Scientist: The target is a macrophage migration inhibitory factor homolog from Lineus longissimus: MPVLTIKTNVEASKIPEGFKEETVALLSEILKEAQEGVFVIVDFNPDTTFGGEHNPCALCALESVGMFQTSHVPPEEIERVLGPHLCSKLGLEMDRMSILYNGRLLESNGKNNHKFSGNFGVS

The starting binder is a nanobody: EVQLVESGGGLVQPGGSLRLSCAASGRTDNTTDMGWYRQAPGKGRELVAGIQVAGGRTGYADSVKGRFTISRDNAKNTLYLQMNSLRPEDTAVYYCAFLVLDITGSTVRYTDYWGQGTLVTVSS

Modelled complex:
């Protein structure tokens, strides 16, 4: 189950209407996940900085947790689609945004819910 | 808080069948995944079968595909595992597991809940 968390200094008033829904649809398509299982969270903090500067920026994390393996899409291929989408919609320069890709499959992450073992492929 | 209670384990001959049940109680309305794991003596716990609530996808380990069927009854809040054509290699403690998503404000937390297990022994 994909969860995208966006930590940003971009105010909600500057984010296009429907941004979350569009981002859910994009991730659902890339990752072959049902839209109901994709979550997008925007965490606004006006004091967010990137390289010590207050210009528009975001620090994002894409996590996947659950019994089912997400699509075998490499992070580089996800970023090629997701990165431009986020920068365009949030009004960011590409060098002012970073995405961390955290695989939290129940068996593959030693610091999270690793009590589950095994995965199912995408059928 | 979610409580899970497995039942239906026992001794069965090779080629036999068993149906496991997992009764869930508590706050289950944010459950994202539910499934069955097993642990044979001296081995790690392995995922046997699962349901992803979003989209209704089901999946099975290769070792049980075609023999085991996972299902649920939402009205009874119960998860089932129908095990057919049982083999000695299926001998294990079987655990029911629920993964629950908890979102408070902008914080996302995933909690896994486990039952106590039910023993399945396949022996002639």
């Amino acid at each position: 189950m994909p969860v995208l968390t966006i930590k940003t200094n971009v105010e909600a008033s500057k984010i296009p209407e429907g941004f979350k829904e569009e981002t859910v649809a994009l991730l659902s398509e890339i990752l072959k996940e049902a839209q109901e299982g994709v979550f997008v969270i925007v965490d606004f903090n006006p004091d967010t900085t990137f390289g010590g500067e207050h210009n528009p920026c975001a620090l994002c994390a894409l996590e996947s947790v659950g019994m089912f393996q997400t699509s075998h899409v490499p992070p580089e291929e996800i970023e090629r689609v997701l990165g431009p989408h986020l920068c365009s919609k949030l009004g960011l320069e590409m060098d002012r945004m970073s995405i961390l890709y955290n695989g939290r499959l129940l068996e593959s992450n030693g610091k999270n819910n690793h009590k589950f073992s095994g995965n199912f492929g995408v059928s | 808080e979610v409580q899970l209670v497995e039942s239906g384990g026992g001794l069965v001959q090779p080629g036999g069948s068993l149906r496991l049940s997992c009764a869930a109680s508590g706050r289950t309305d944010n459950t994202t995944d539910m499934g069955w794991y097993r642990q044979a003596p001296g081995k790690g716990r392995e995922l046997v079968a699962g349901i992803q609530v979003a989209g209704g996808r089901t999946g099975y380990a290769d070792s049980v595909k075609g023999r085991f069927t996972i299902s649920r009854d939402n009205a009874k809040n119960t998860l089932y595992l129908q095990m057919n054509s049982l083999r000695p290699e299926d001998t294990a403690v079987y655990y029911c597991a629920f993964l629950v998503l908890d979102i408070t404000g902008s914080t996302v937390r995933y909690t896994d809940y486990w039952g106590q297990g039910t023993l399945v022994t396949v022996s002639s």

How does it sit?

Colleague: Structures and binding effects here all come from computation, not experiment. With sequential numbering along each chain, CDR1's D33 hydrogen-bonds to the backbone of target M67, and CDR2's R57 forms a salt bridge with target E33. CDR3 lies across target strand residues V3, F39, I41 and V65, while framework Y37 and L47 cover target M67.

Scientist: The first round is Q52K, in CDR2, where glutamine rests against target F68. What would you expect?

Colleague: Much weaker predicted binding. No reliable pose emerges, so contacts cannot explain why. The starting design remains the parent.

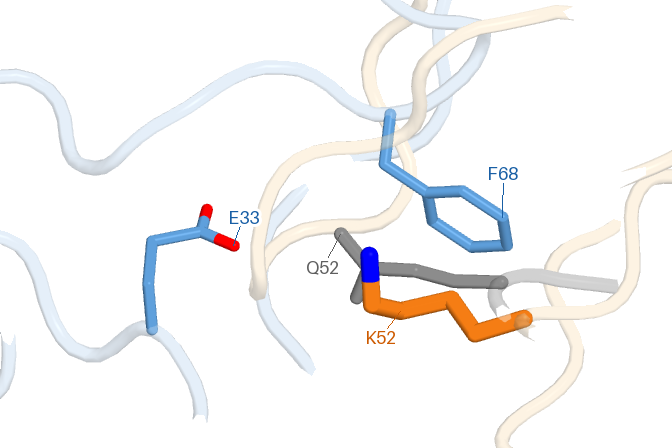
Q52K overlaid on the parent's pose near target E33 and F68, with the old side chain gray, the new orange and target residues blue. These views use one predicted model apiece and draw its polar contacts as dashes; some don't hold up in repeat predictions, and the text doesn't count them.

Scientist: M34 in CDR1 grazes target M67, and F98 in CDR3 grazes target F116. How do M34R and F98L together affect the bound state?

Colleague: It is predicted to be greatly destabilised, without a trustworthy pose. Both residues may support the nanobody's fold, though neither substitution can be blamed individually.

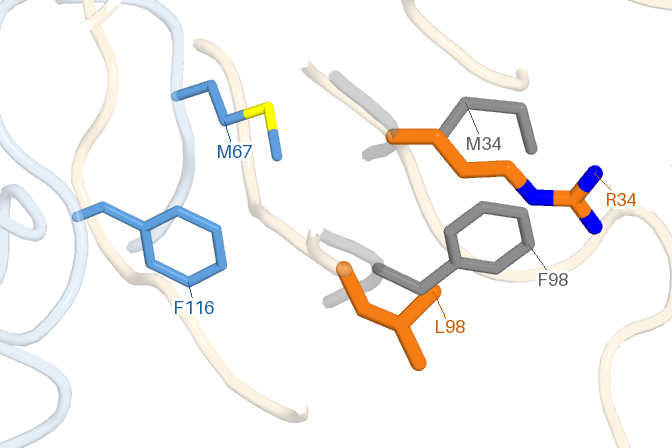
M34R and F98L overlaid on the parent's pose, with target M67 and F116.

Scientist: D33 contacts target G66 and M67, and CDR3's L101 contacts target F39. What do D33E and L101I do to binding strength?

Colleague: Predicted strength increases, making this the parent. Glutamate keeps aspartate's contacts, isoleucine meets target M1, and the binder repositions. Its Y37 and R57 gain hydrogen bonds to the target backbone at L106 and K32, respectively. That reseating may explain the gain, but the substitutions cannot be separated.

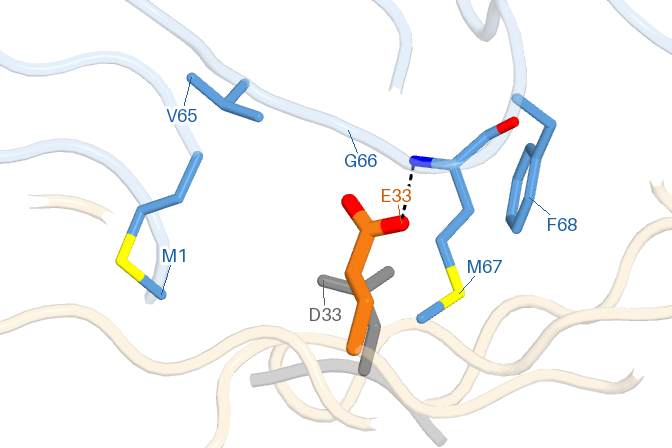
D33E with target M1, V65, G66, M67 and F68.

Scientist: CDR3's V108 now sits against target V3. What would you expect from V108M?

Colleague: Much weaker binding, by prediction. Methionine also reaches target I41, but the binder moves and loses both newly gained backbone hydrogen bonds. A compact side chain probably fits these strands better.

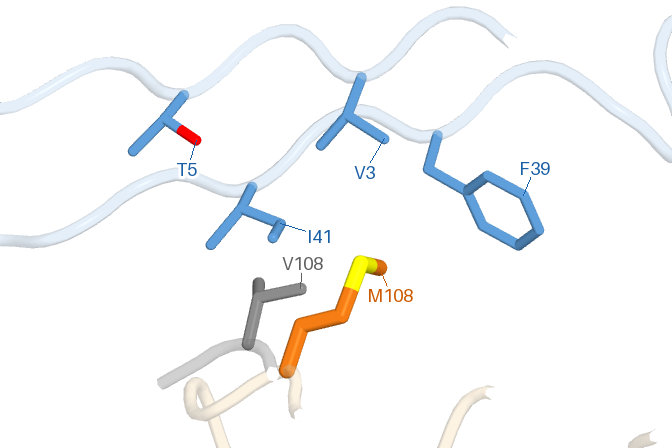
V108M with target V3, T5, F39 and I41.

Scientist: Binder E33 hydrogen-bonds to target M67's backbone, and binder F98 brushes the same residue. What happens to the bound state with E33F and F98M?

Colleague: It is greatly destabilised in the prediction, with no dependable pose. Phenylalanine's side chain cannot hydrogen-bond as glutamate's can, which may contribute.

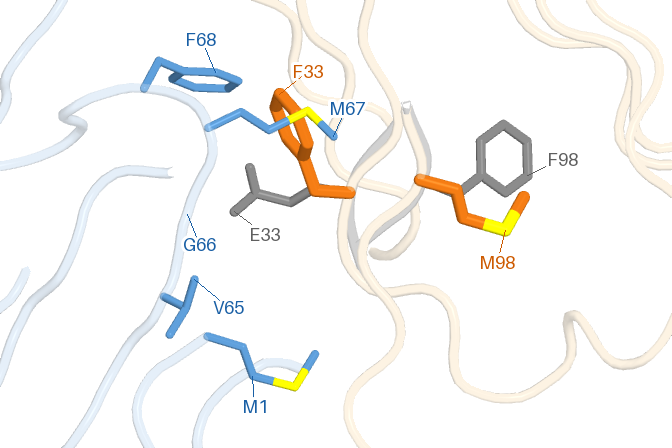
E33F and F98M overlaid on the parent's pose, with target M1 and V65 through F68.

Scientist: And binding strength with F98T alone, given that light touch on target M67?

Colleague: Predicted strength falls sharply. Threonine skims target F116, and the binder shifts, losing the backbone bonds to target L106 and K32. With so little direct contact, the phenylalanine probably matters by bracing CDR3.

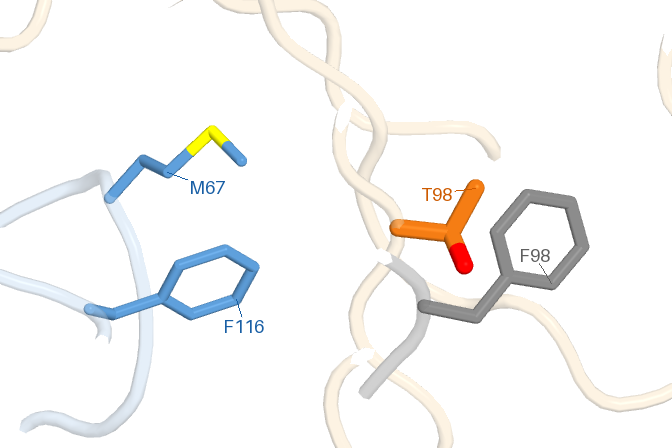
F98T with target M67 and F116.

Scientist: CDR2's G55 lies near target A34. CDR3's Y110 contacts target S64 and V65 and hydrogen-bonds to M1's backbone. What would you expect from G55D with Y110L?

Colleague: Weaker predicted binding. Aspartate approaches the like charge of target E33, leucine keeps only target V65, and the binder settles differently. Repulsion, lost contacts or both could be responsible.

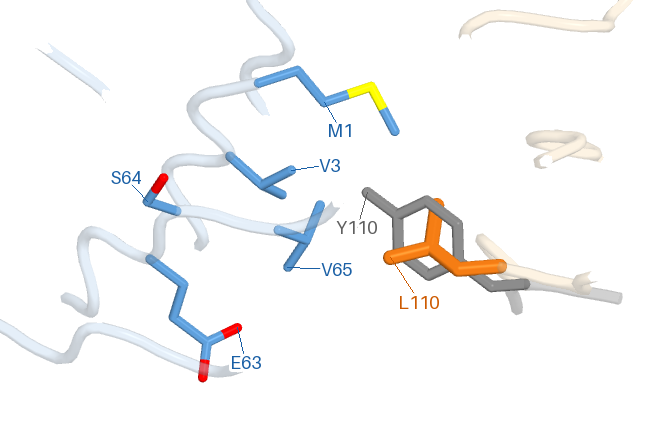
Y110L with target M1, V3, E63, S64 and V65.

Scientist: CDR3's S106 hydrogen-bonds to target D43. How does S106D affect the bound state?

Colleague: The model has it destabilised. Aspartate still touches target D43, but a hydrogen bond gives way to neighbouring negative charges, which probably repel. Binder Y110 also loses its bond to target M1.

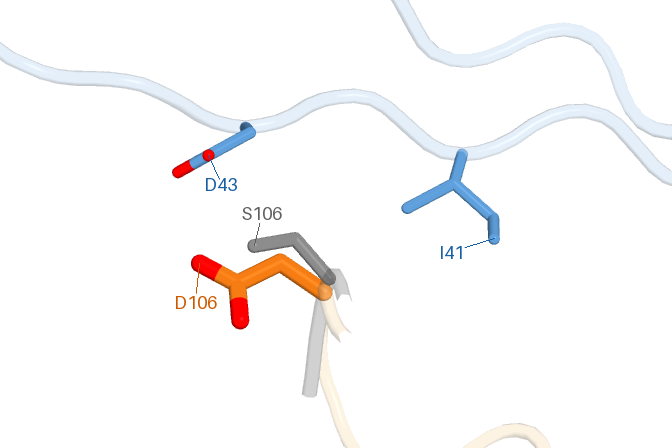
S106D with target I41 and D43.

Scientist: Q52 still rests against target F68. What does Q52K do to binding strength in the current parent?

Colleague: Predicted strength increases, and this becomes the parent. Lysine forms a salt bridge with target E33, hydrogen-bonds to F68's backbone and reaches T70. The same substitution does badly in the starting design, so the reseating that accompanies D33E and L101I probably brings these partners within reach.

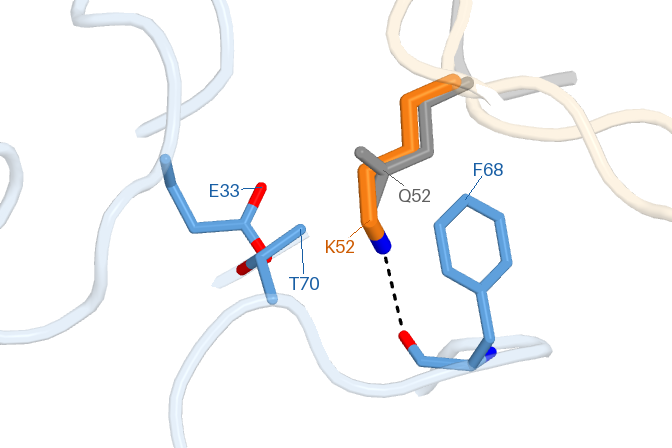
Q52K with target E33, F68 and T70.

Scientist: What would you expect from E33F alone, replacing the binder glutamate that holds target G66 and M67?

Colleague: Far weaker predicted binding, with no credible pose. This substitution therefore suffices without F98M. The exposed target backbone seems to favor a polar partner over a bulky ring.

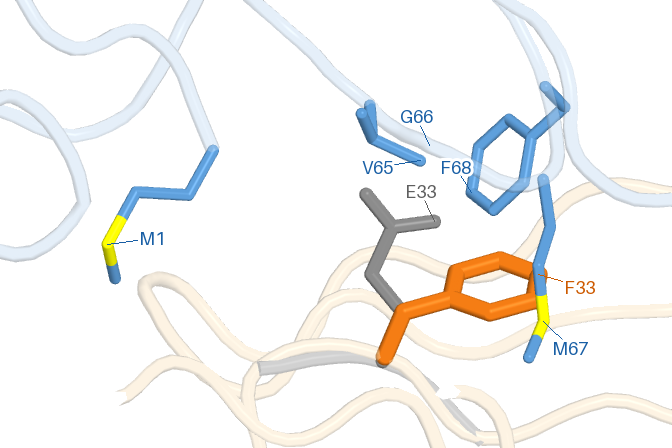
E33F overlaid on the parent's pose, with target M1 and V65 through F68.

Scientist: Binder R57 now touches target T70, while Y110 holds target M1 and V65. How does the bound state respond to R57K with Y110L?

Colleague: It is predicted to be strongly destabilised. The new lysine bonds to target K32's backbone, but leucine touches target M1 without a hydrogen bond, and binder K52 loses its salt bridge. Those losses may outweigh the gain.

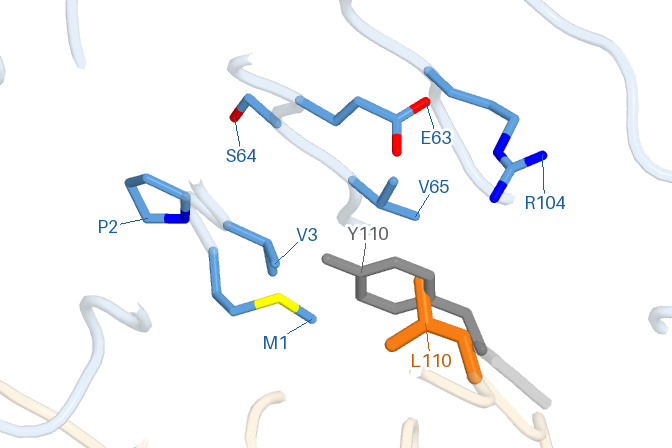
Y110L with target M1, P2, V3, E63, S64, V65 and R104.

Scientist: CDR2's G59 only brushes target F68. What happens to binding strength with G59R plus Y110K, replacing the tyrosine at target M1 and V65?

Colleague: Predicted strength drops steeply. Arginine leans on target F68, lysine keeps only V65, and the binder is displaced. A charge may sit poorly on that greasy patch, or arginine may crowd the loop.

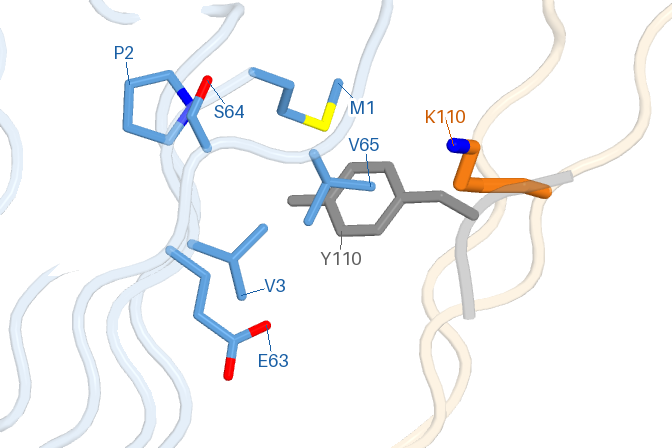
Y110K with target M1, P2, V3, E63, S64 and V65.

Scientist: CDR3's L99 covers target V65 and G66. What would you expect from L99I with Y110F, which removes the tyrosine hydroxyl near target M1?

Colleague: Roughly unchanged predicted binding, so the parent stays. Isoleucine adds target M67 and L106, while phenylalanine touches target S64 and V65 without the hydrogen bond. The ring may matter more than the hydroxyl, unless isoleucine is compensating.

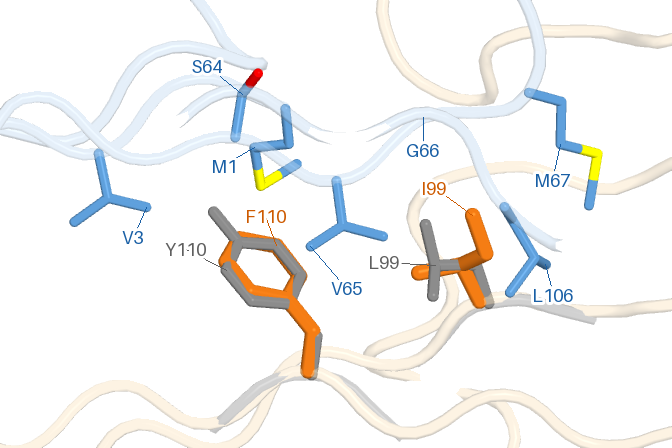
Y110F and L99I with target M1, V3, S64, V65, G66, M67 and L106.

Scientist: CDR1's G35 makes glancing contact with target M67. How does G35I affect the bound state?

Colleague: The prediction is severe destabilisation. Isoleucine presses against target M67 and F68, while binder E33 and L47 lose their packing against M67. Glycine probably leaves the room that this methionine needs.

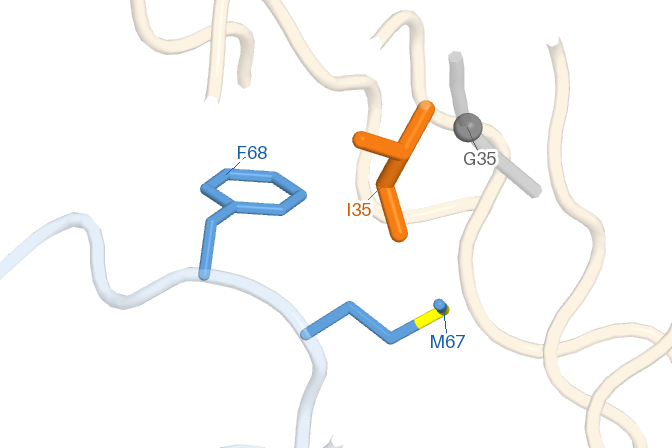
G35I with target M67 and F68.

Scientist: CDR2's G50 skims target F68, and L99 covers target V65 and G66. What do G50I and L99Y do to binding strength?

Colleague: Predicted strength decreases greatly. Isoleucine meets target M67 and F68, and tyrosine moves to M67. The binder shifts, pulling its Y37 and L47 off that methionine. Added bulk at either position may overfill the cavity.

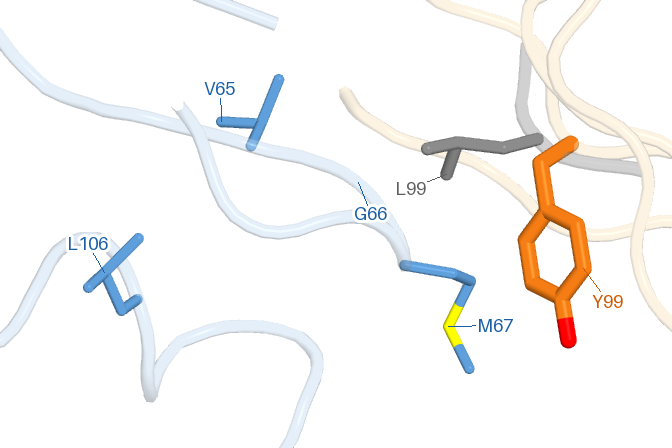
L99Y with target V65, G66, M67 and L106.

Scientist: M34 grazes target M67, and K52 engages target E33, F68 and T70. What would you expect from M34R with K52L?

Colleague: Much weaker predicted binding, and no pose to trust. Leucine cannot form the salt bridge, but M34R also appears in an earlier unplaceable variant, so either could be responsible.

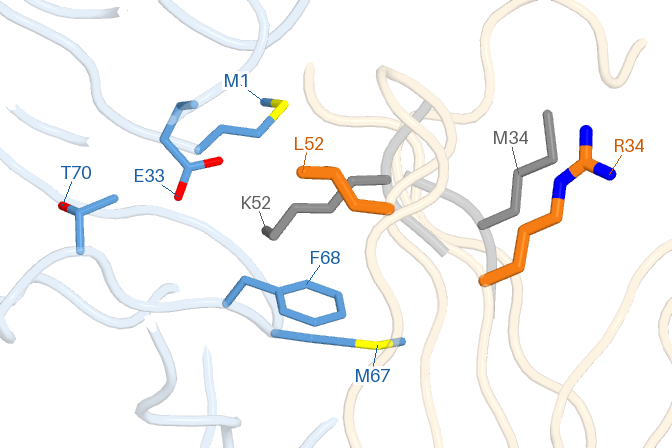
K52L and M34R overlaid on the parent's pose, with target M1, E33, M67, F68 and T70.

Scientist: In CDR2, I51 lightly touches target F68 and A54 contacts target E36. How do I51T and A54T affect the bound state?

Colleague: It is predicted to be destabilised. Both threonines keep the old partners, so the contacts leave this unexplained.

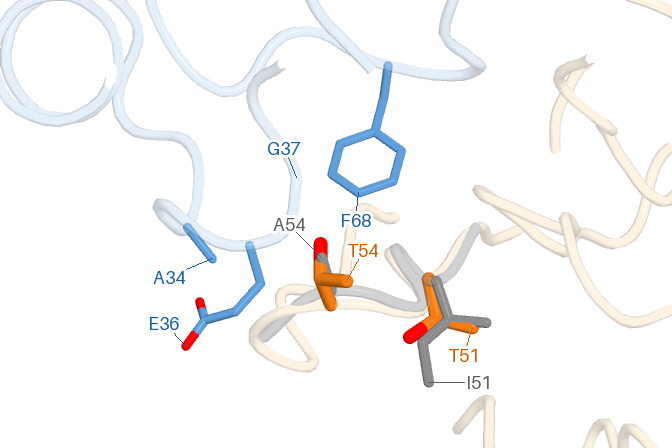
A54T and I51T with target A34, E36, G37 and F68.

Scientist: Which design comes out best overall?

Colleague: The one carrying D33E, L101I and Q52K, predicted to bind far better than the start, with a confidently modelled interface: EVQLVESGGGLVQPGGSLRLSCAASGRTDNTTEMGWYRQAPGKGRELVAGIKVAGGRTGYADSVKGRFTISRDNAKNTLYLQMNSLRPEDTAVYYCAFLVIDITGSTVRYTDYWGQGTLVTVSS

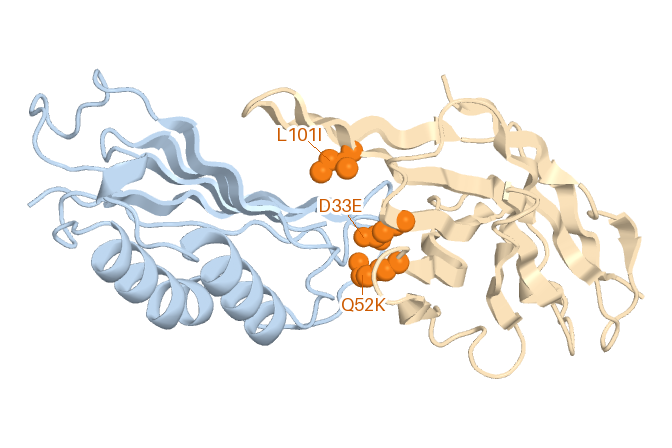
The whole final complex, with the target pale blue, the binder pale orange and side chains that differ from the start as orange spheres.

Scientist: What does this target want from a binder?

Colleague: The predictions favor a close fit around target M67 and F68, with binder Y37 and L47 packing there, room left by G35 and probably G50, and Y37 bonding to target L106's backbone. They favor an acidic side chain at binder position 33 for target M67's backbone and, once the binder is suitably seated, lysine at 52 for target E33.

Along CDR3, they favor moderate aliphatic residues at 99 and 101, compact valine at 108, an aromatic at 110 against target V65, and serine at 106 facing target D43. Keep binder F98 despite its sparse contacts. Avoid negative charge beside target D43 and possibly target E33, a greasy ring at binder position 33, and extra bulk that adds local contacts while displacing existing ones.